The target is a YdhG-like domain-containing protein from Alkalibacterium.

Target sequence: MDTFDEYLKAIDDEEMRQKISDIYQHVEKEFPDLGKRIAWSQPMYTDHDTFIIAFSAARNHISVAPEKAALRKFKEEIEGAEYELLKETFKIKRKQPVNYDLLDEMIRYNIEDKKDCTTFWRK

Starting nanobody, numbered sequentially along the chain: QVQLVESGGGLVQAGDSLRLSCAASGRDDDIFAMGWFRQAPGKERERVASIGENVRIIDYADSVKGRFTISRDNAKRTLYLQMNTLKPEDTAVYYCAAFTWPFRIYWGQGTQVTVSS

In silico complex, binder last:
Amino acid sequence: MDTFDEYLKAIDDEEMRQKISDIYQHVEKEFPDLGKRIAWSQPMYTDHDTFIIAFSAARNHISVAPEKAALRKFKEEIEGAEYELLKETFKIKRKQPVNYDLLDEMIRYNIEDKKDCTTFWRK
Amino acid sequence: QVQLVESGGGLVQAGDSLRLSCAASGRDDDIFAMGWFRQAPGKERERVASIGENVRIIDYADSVKGRFTISRDNAKRTLYLQMNTLKPEDTAVYYCAAFTWPFRIYWGQGTQVTVSS
Repeated sequence: MDTFDEYLKAIDDEEMRQKISDIYQHVEKEFPDLGKRIAWSQPMYTDHDTFIIAFSAARNHISVAPEKAALRKFKEEIEGAEYELLKETFKIKRKQPVNYDLLDEMIRYNIEDKKDCTTFWRK
Repeated sequence: QVQLVESGGGLVQAGDSLRLSCAASGRDDDIFAMGWFRQAPGKERERVASIGENVRIIDYADSVKGRFTISRDNAKRTLYLQMNTLKPEDTAVYYCAAFTWPFRIYWGQGTQVTVSS
């Protein structure tokens, strides 16, 4: 599996496929300079070879992986959207609306905070 | 953290089937994929199969396509590998792996599979 399109085609559930496809289209429209990478069948967005954010579709939710620093920075906003917050991710359930303003803020934060980062992950 | 325990390895004859299991415990809710890897003597560890959070998102190594089936029972937190039509070249230590955010790989201790001709 080498492309985001191949990942999307592998999602059998049309509702979940459309939900994550809408997220990918939004991110790429708002942040056209982000790199795209597949690792371990996982689509990832990058900037200057550093990890920015990843989204994956499970059966009944989207998992959002923005790194711990972004989770701490936006904890109140994640909880205010009623998303399930975990150690390293948060979940947007099948029936929950996607808060695109929150995603945009997280991506902007990560791009700026990691602008001098020389490793793929935050140290 | 994540602990992984494999079972189901053994000595079988070519053409036989074998089912490996991997029980996950101490789990991290941030597991985004699981997989089976194998390492034959004198060779590098290689991916056999992987399965995503969505259990329909599956990748196989070309050498096992059509013979091996990966599956995952999320309720039991168990990963499976059904190995059919086993060949002597399938002889290896088989490792269960879990992939987490941030990116880390947790490994089981491995289970030996030996296929005699």

Every structure and effect described here comes from a computer prediction of the complex, and none has been measured.

## Round 1: Phe32Trp + Asn54Ser

We begin with Phe32Trp + Asn54Ser. The binder's Phe32, in CDR1, rests against target Gln42, while Asn54, in CDR2, grazes target Ile11, Ala57 and Ala58. The pair ranks worse than the starting design, which remains the parent. No reliable binding arrangement emerges, so we cannot tell whether the larger ring or the shorter polar group is responsible.

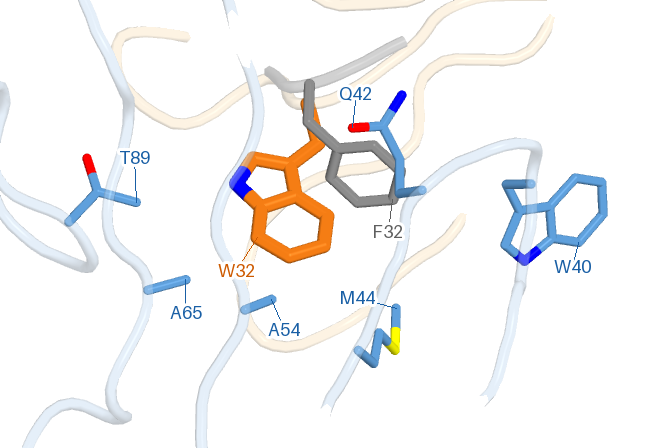
Phe32Trp near target Trp40, Gln42 and Met44, with the old side chain gray, the new one orange and target residues blue. The close-ups each come from a single predicted structure, whose polar contacts are dashed; the text follows the consensus of the predictions, so the two can differ.

## Round 2: Pro102Asp

In the binder's CDR3, Pro102 lies against target Glu88, and we try Pro102Asp. Predicted binding is improved, and this becomes the parent. Asp102 only brushes Glu88, and the neighboring binder Trp101 loses some contacts. Two acids should repel, so the contacts do not explain the gain. Removing proline's backbone constraint may let the loop settle differently.

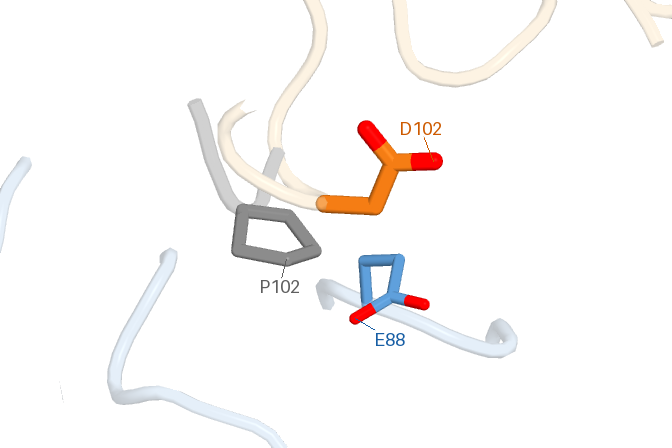
Pro102Asp beside target Glu88.

## Round 3: Trp101Phe + Asp102Pro

Next comes Trp101Phe + Asp102Pro. Binder Trp101 sits among target Gln42, Ala54, Ala65 and Thr89, and Asp102 is just within reach of Glu88. The calculation strongly disfavors the pair, and we keep the parent. The binder cannot be placed with confidence. Phenylalanine may underfill the tryptophan's site, but the mutations also undo the previous gain.

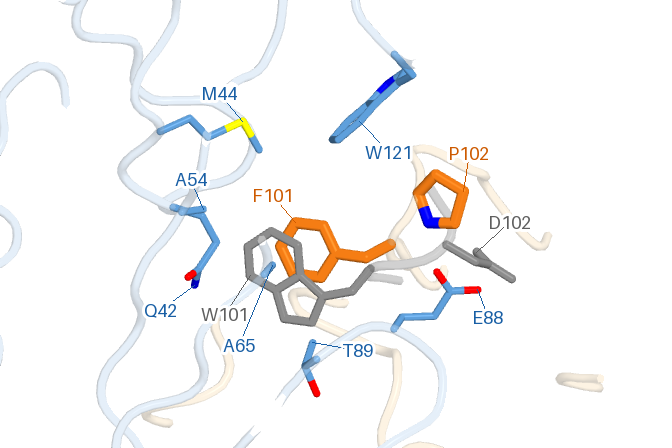
Trp101Phe + Asp102Pro with target Gln42, Ala54, Ala65, Glu88 and Thr89.

## Round 4: Phe103Gly

Phe103Gly removes a CDR3 ring that touches target Phe51 and Trp121. It ranks higher and is carried forward. Gly103 hardly reaches Trp121, but binder Trp101 regains Met44, Phe51 and Trp121. The phenylalanine may have been competing with Trp101 for this surface, or glycine may allow a more suitable turn in the loop.

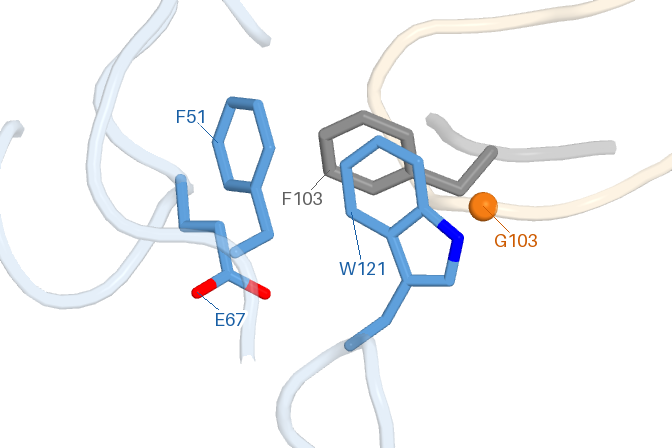
Phe103Gly near target Phe51, Glu67 and Trp121.

## Round 5: Ile57Lys + Asp102Phe

Now we try Ile57Lys + Asp102Phe. Ile57, in CDR2, contacts target Tyr7 and Ser41, while binder Asp102 sits near the like charge of Glu88. The variant ranks far lower, so the parent stands. Its position on the target is uncertain. A charge replacing a hydrophobic contact could be costly, as could a bulky ring at 102, and we cannot separate the two.

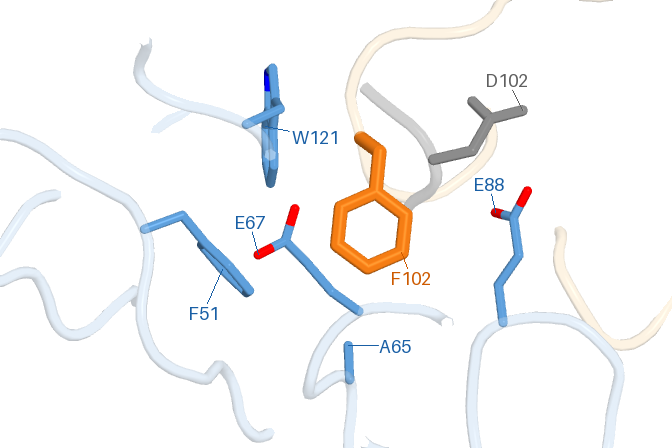
Asp102Phe near target Phe51, Glu67, Glu88 and Trp121.

## Round 6: Phe99Glu

Binder Phe99, in CDR3, leans on target Trp40, and the mutation is Phe99Glu. It is computed to be unfavorable and is dropped. Glu99 keeps the contact and adds a hydrogen bond to Trp40, but binder Trp101 loses Gln42 and Trp121. One hydrogen bond probably cannot repay the cost of drawing a carboxylate out of water and against an aromatic ring.

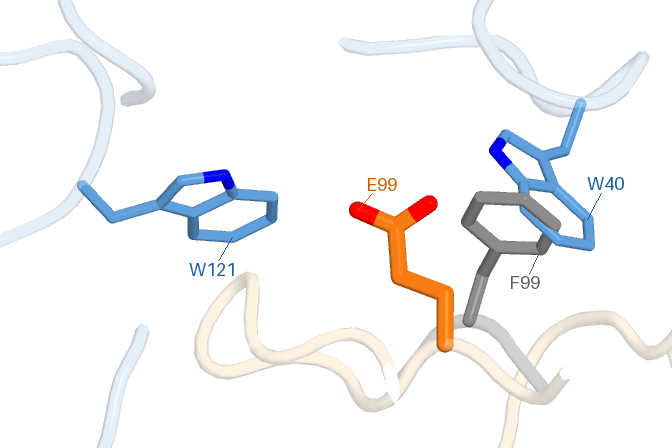
Phe99Glu with target Trp40 and Trp121.

## Round 7: Asp29Tyr + Phe99Asp

In Asp29Tyr + Phe99Asp, we replace a CDR1 residue touching target Leu86, along with the ring against Trp40. Predicted binding is reduced, and neither is kept. Tyr29 meets target Lys87, while Asp99 scarcely touches Trp40. Binder Ala33 and Ile105 gain contact with Trp40 as Phe32 loses it. An acid at 99 again looks suspect, although the tyrosine may contribute.

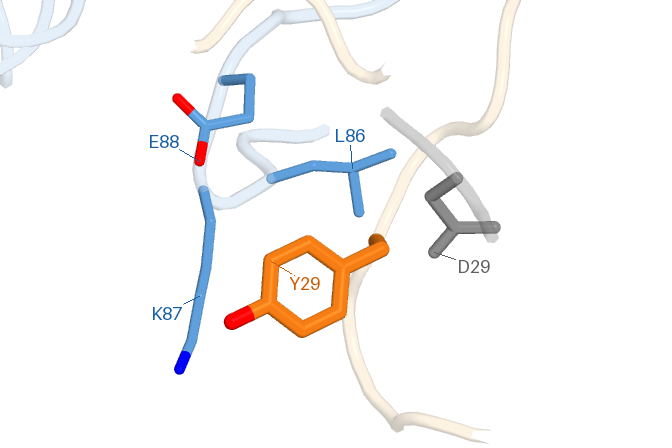
Asp29Tyr with target Leu86, Lys87 and Glu88.

## Round 8: Asn54Ile

Asn54Ile changes a CDR2 residue that now rests on target Ala58. It ranks worse, leaving the parent in place. Ile54 keeps that contact and new hydrogen bonds appear elsewhere, but binder Trp101 loses target Trp121. The contacts give no clear cause, though asparagine may suit the shape of this loop better than a branched side chain does.

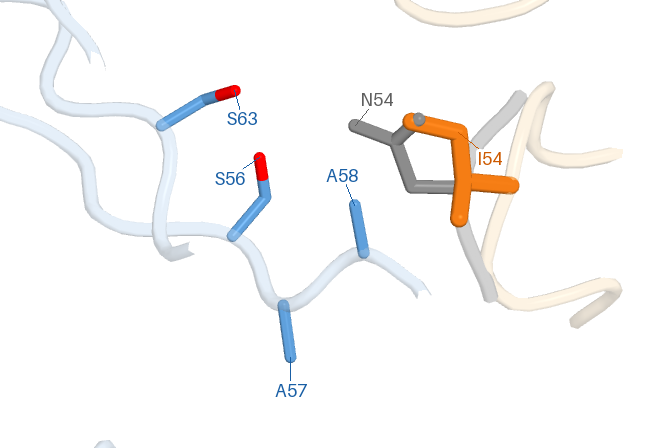
Asn54Ile beside target Ser56, Ala57 and Ala58.

## Round 9: Arg27Lys + Phe99Ser

Here we have Arg27Lys + Phe99Ser. Arg27, in CDR1, lies against target Lys87 and forms a salt bridge with Glu88, while Phe99 contacts Trp40. Predicted binding is essentially unchanged, and the parent stays. Lys27 makes no lasting contact, and Ser99 touches Trp40, joined by binder Ala33 and Ile105. Either the salt bridge and the ring are both dispensable, or the mutations offset each other.

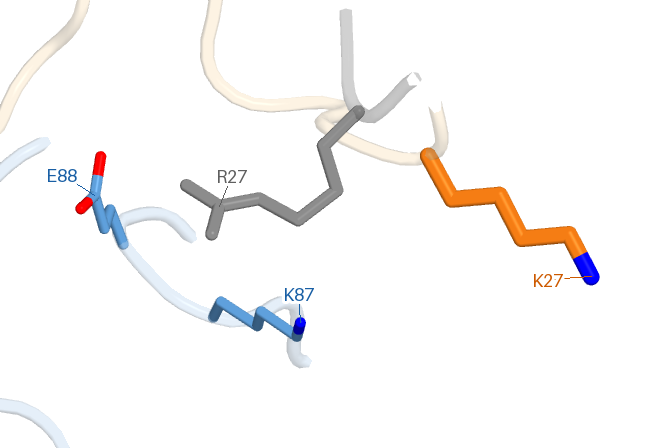
Arg27Lys near target Lys87 and Glu88.

## Round 10: Val55Leu

Val55Leu lengthens a CDR2 side chain that has no consistent target contact in this parent. The variant ranks about level and is not adopted. Leu55 finds no steady partner either, which probably explains why the extra carbon matters so little.

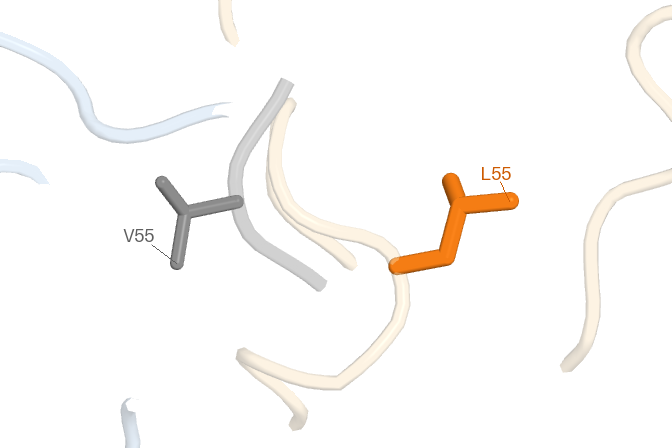
Val55Leu, with the old binder overlaid on the new pose and no target residue close enough to draw.

## Round 11: Asp30Lys

Asp30Lys reverses the charge of a CDR1 residue lying against target Glu88. The calculation shows no real preference, so we retain the parent. Lys30 still touches Glu88, but forms no salt bridge. Water may screen these charges enough that removing the apparent repulsion brings little benefit.

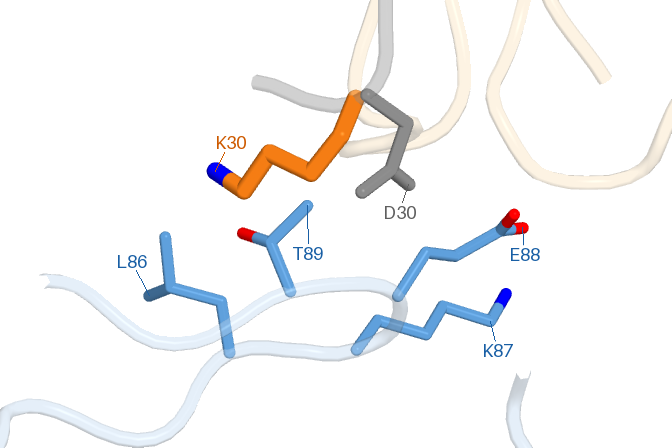
Asp30Lys with target Leu86, Lys87, Glu88 and Thr89.

## Round 12: Asp29Asn + Met34Leu

Both mutations in Asp29Asn + Met34Leu lie in CDR1, where Asp29 touches target Leu86 and Met34 has no regular contact. The pair is favored by the calculation and becomes the parent. Asn29 hydrogen-bonds to target Glu88, Leu34 stays clear of the target, and binder Ser50 gains Trp40. An amide plausibly suits a glutamate neighbor better than an acid does, but Leu34 could also help by adjusting the nanobody's interior.

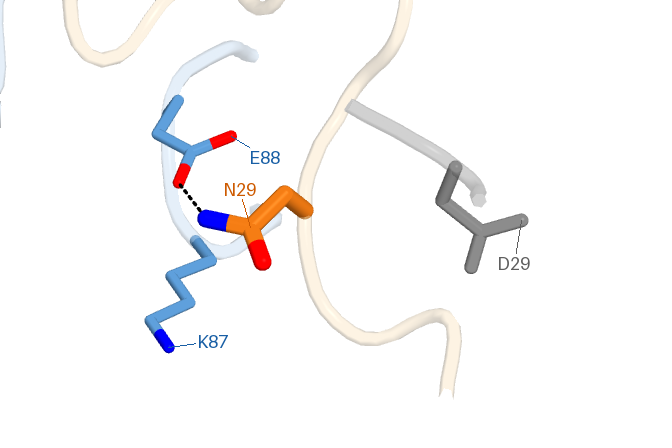
Asp29Asn near target Lys87 and Glu88, with the old binder overlaid on the new pose.

## Round 13: Trp101Tyr

Binder Trp101 now touches target Gln42, Met44, Phe51, Ala54, Ala65, Thr89 and Trp121, and we test Trp101Tyr. Predicted binding is greatly reduced, and the tryptophan stays. Tyr101 hydrogen-bonds to Ser56 but keeps only Ala65 and Thr89 of the former partners, while CDR2 exchanges some packing for polar contacts. This largely hydrophobic pocket seems to need the full breadth of the indole ring.

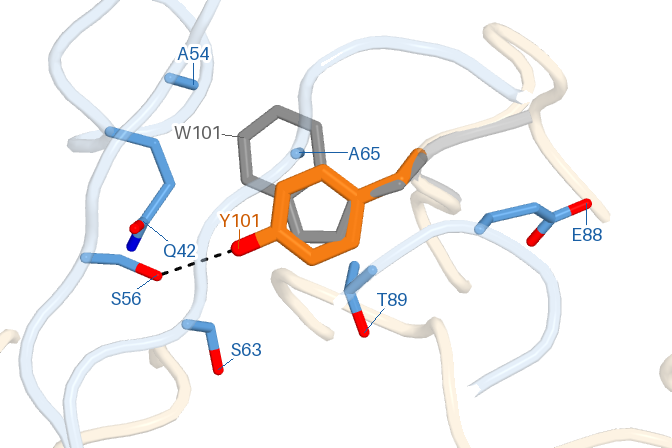
Trp101Tyr among target Gln42, Ala54, Ser56, Ala65 and Thr89.

## Round 14: Asp102Trp

Asp102Trp replaces the binder acid lying against target Glu88. It ranks far worse and is discarded. Trp102 still touches Glu88, but binder Ser50, Asn54 and Val55 lose contacts with Trp40, Ala58 and Tyr7, respectively, despite new polar links from CDR2. The bulky ring probably shifts the binder, which would also fit the result with phenylalanine here.

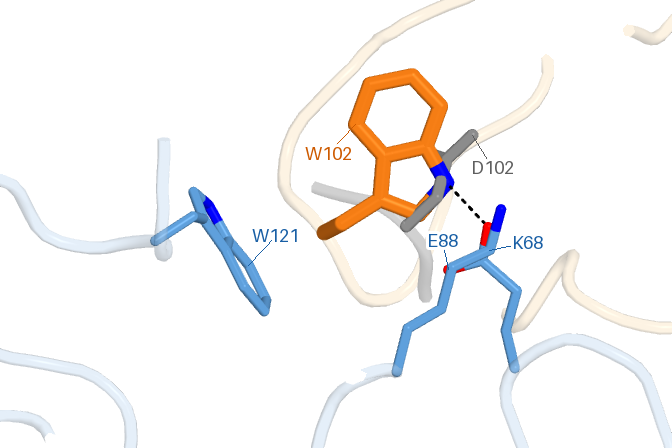
Asp102Trp near target Lys68, Glu88 and Trp121.

## Round 15: Ser50Thr + Gly103Asn

With Ser50Thr + Gly103Asn, we enlarge a CDR2 residue touching target Trp40 and the CDR3 glycine skimming Trp121. The combination is disfavored by the calculation, and the parent holds. Thr50 only grazes Trp40 and Ser41, while Asn103 makes fuller contact with Trp121. Looser packing at 50 or lost backbone freedom at 103 could be responsible.

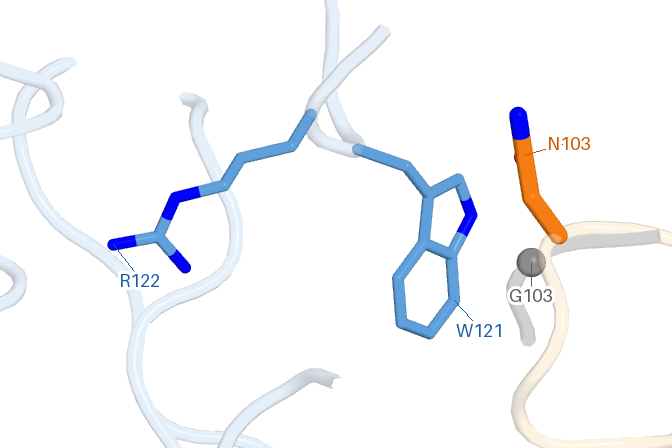
Gly103Asn beside target Trp121 and Arg122.

## Round 16: Leu34Arg + Phe99Ala

We turn to Leu34Arg + Phe99Ala. Binder Leu34 has no stable target contact, and Phe99 rests on Trp40. This pair ranks better and takes over as parent. Arg34 just reaches Trp40, and Ala99 touches it along with binder Ala33 and Ile105, while framework Arg47 loses contact. A small, uncharged residue at 99 may let Trp40 nestle among its neighbors, but neither mutation is tested alone.

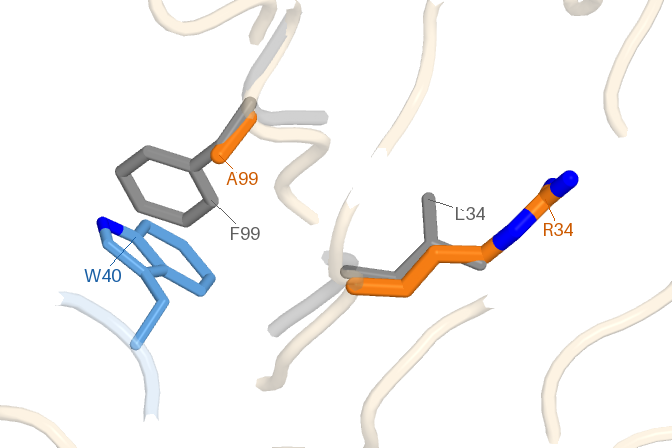
Leu34Arg + Phe99Ala around target Trp40.

## Round 17: Gly103Ser

Gly103Ser adds a small side chain where the binder lightly touches target Trp121. It is computed to be unfavorable, so glycine stays. Ser103 sits more fully against Trp121, while binder Ser50 loses Trp40. With even serine ranking lower, the loop probably benefits from glycine's flexibility or lack of bulk.

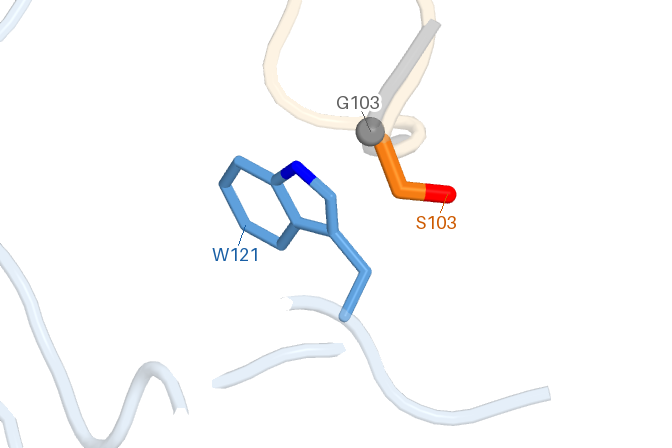
Gly103Ser beside target Trp121.

## Round 18: Trp101His + Gly103Tyr

Trp101His + Gly103Tyr changes the binder ring in the pocket lined by target Met44, Phe51 and Trp121, together with the glycine at its edge. The variant ranks far lower and is set aside. No dependable pose is found. A smaller ring at 101 and a side chain at 103 each fit earlier losses, but their shares here are unknown.

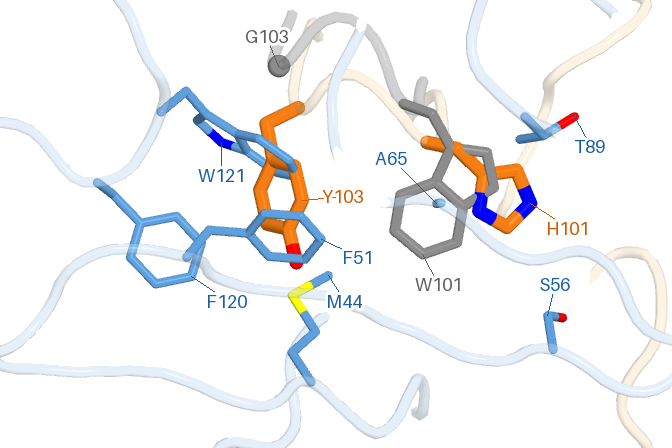
Trp101His + Gly103Tyr near target Met44, Phe51 and Trp121, with the variant overlaid on the earlier design's pose.

## What the predictions favor

The best design comes from round 16. It differs from the start by Asp29Asn + Met34Arg + Phe99Ala + Pro102Asp + Phe103Gly, ranks far better, and has a confidently predicted interface.

Final sequence: QVQLVESGGGLVQAGDSLRLSCAASGRDNDIFARGWFRQAPGKERERVASIGENVRIIDYADSVKGRFTISRDNAKRTLYLQMNTLKPEDTAVYYCAAATWDGRIYWGQGTQVTVSS

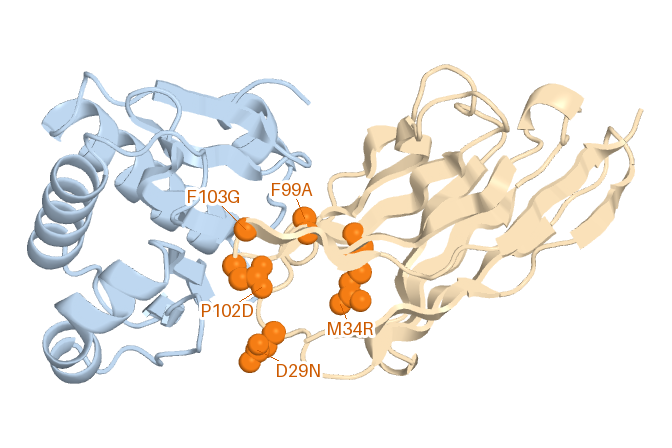
The final complex, with the target pale blue, the binder pale orange and side chains that differ from the start as orange spheres.

Above all, the predictions favor tryptophan at binder position 101, filling the pocket formed by target Gln42, Met44, Phe51, Ala54, Ala65, Thr89 and Trp121. Beside it, they favor aspartate at 102 and glycine at 103.

Target Trp40 is the other focus, surrounded by binder Phe32, Ala33, Phe37, Ser50, Ala99 and Ile105. A small, uncharged residue at 99 suits it, with the caveat that alanine arrives together with Arg34. In CDR2, Asn54 rests on target Ala58, and the hydrophobic Val55 and Ile57 cover the helix at Tyr7 and Ala10, though the evidence for their identities is thinner.

Near target Glu88, charge matching is a poor guide: reversing binder Asp30 makes no real difference, and the hydrogen bond from Asn29 is not among the final design's contacts. The calculations argue for avoiding smaller rings at 101, bulky aromatics at 102, added side chains at 103, acids at 99 and isoleucine at 54.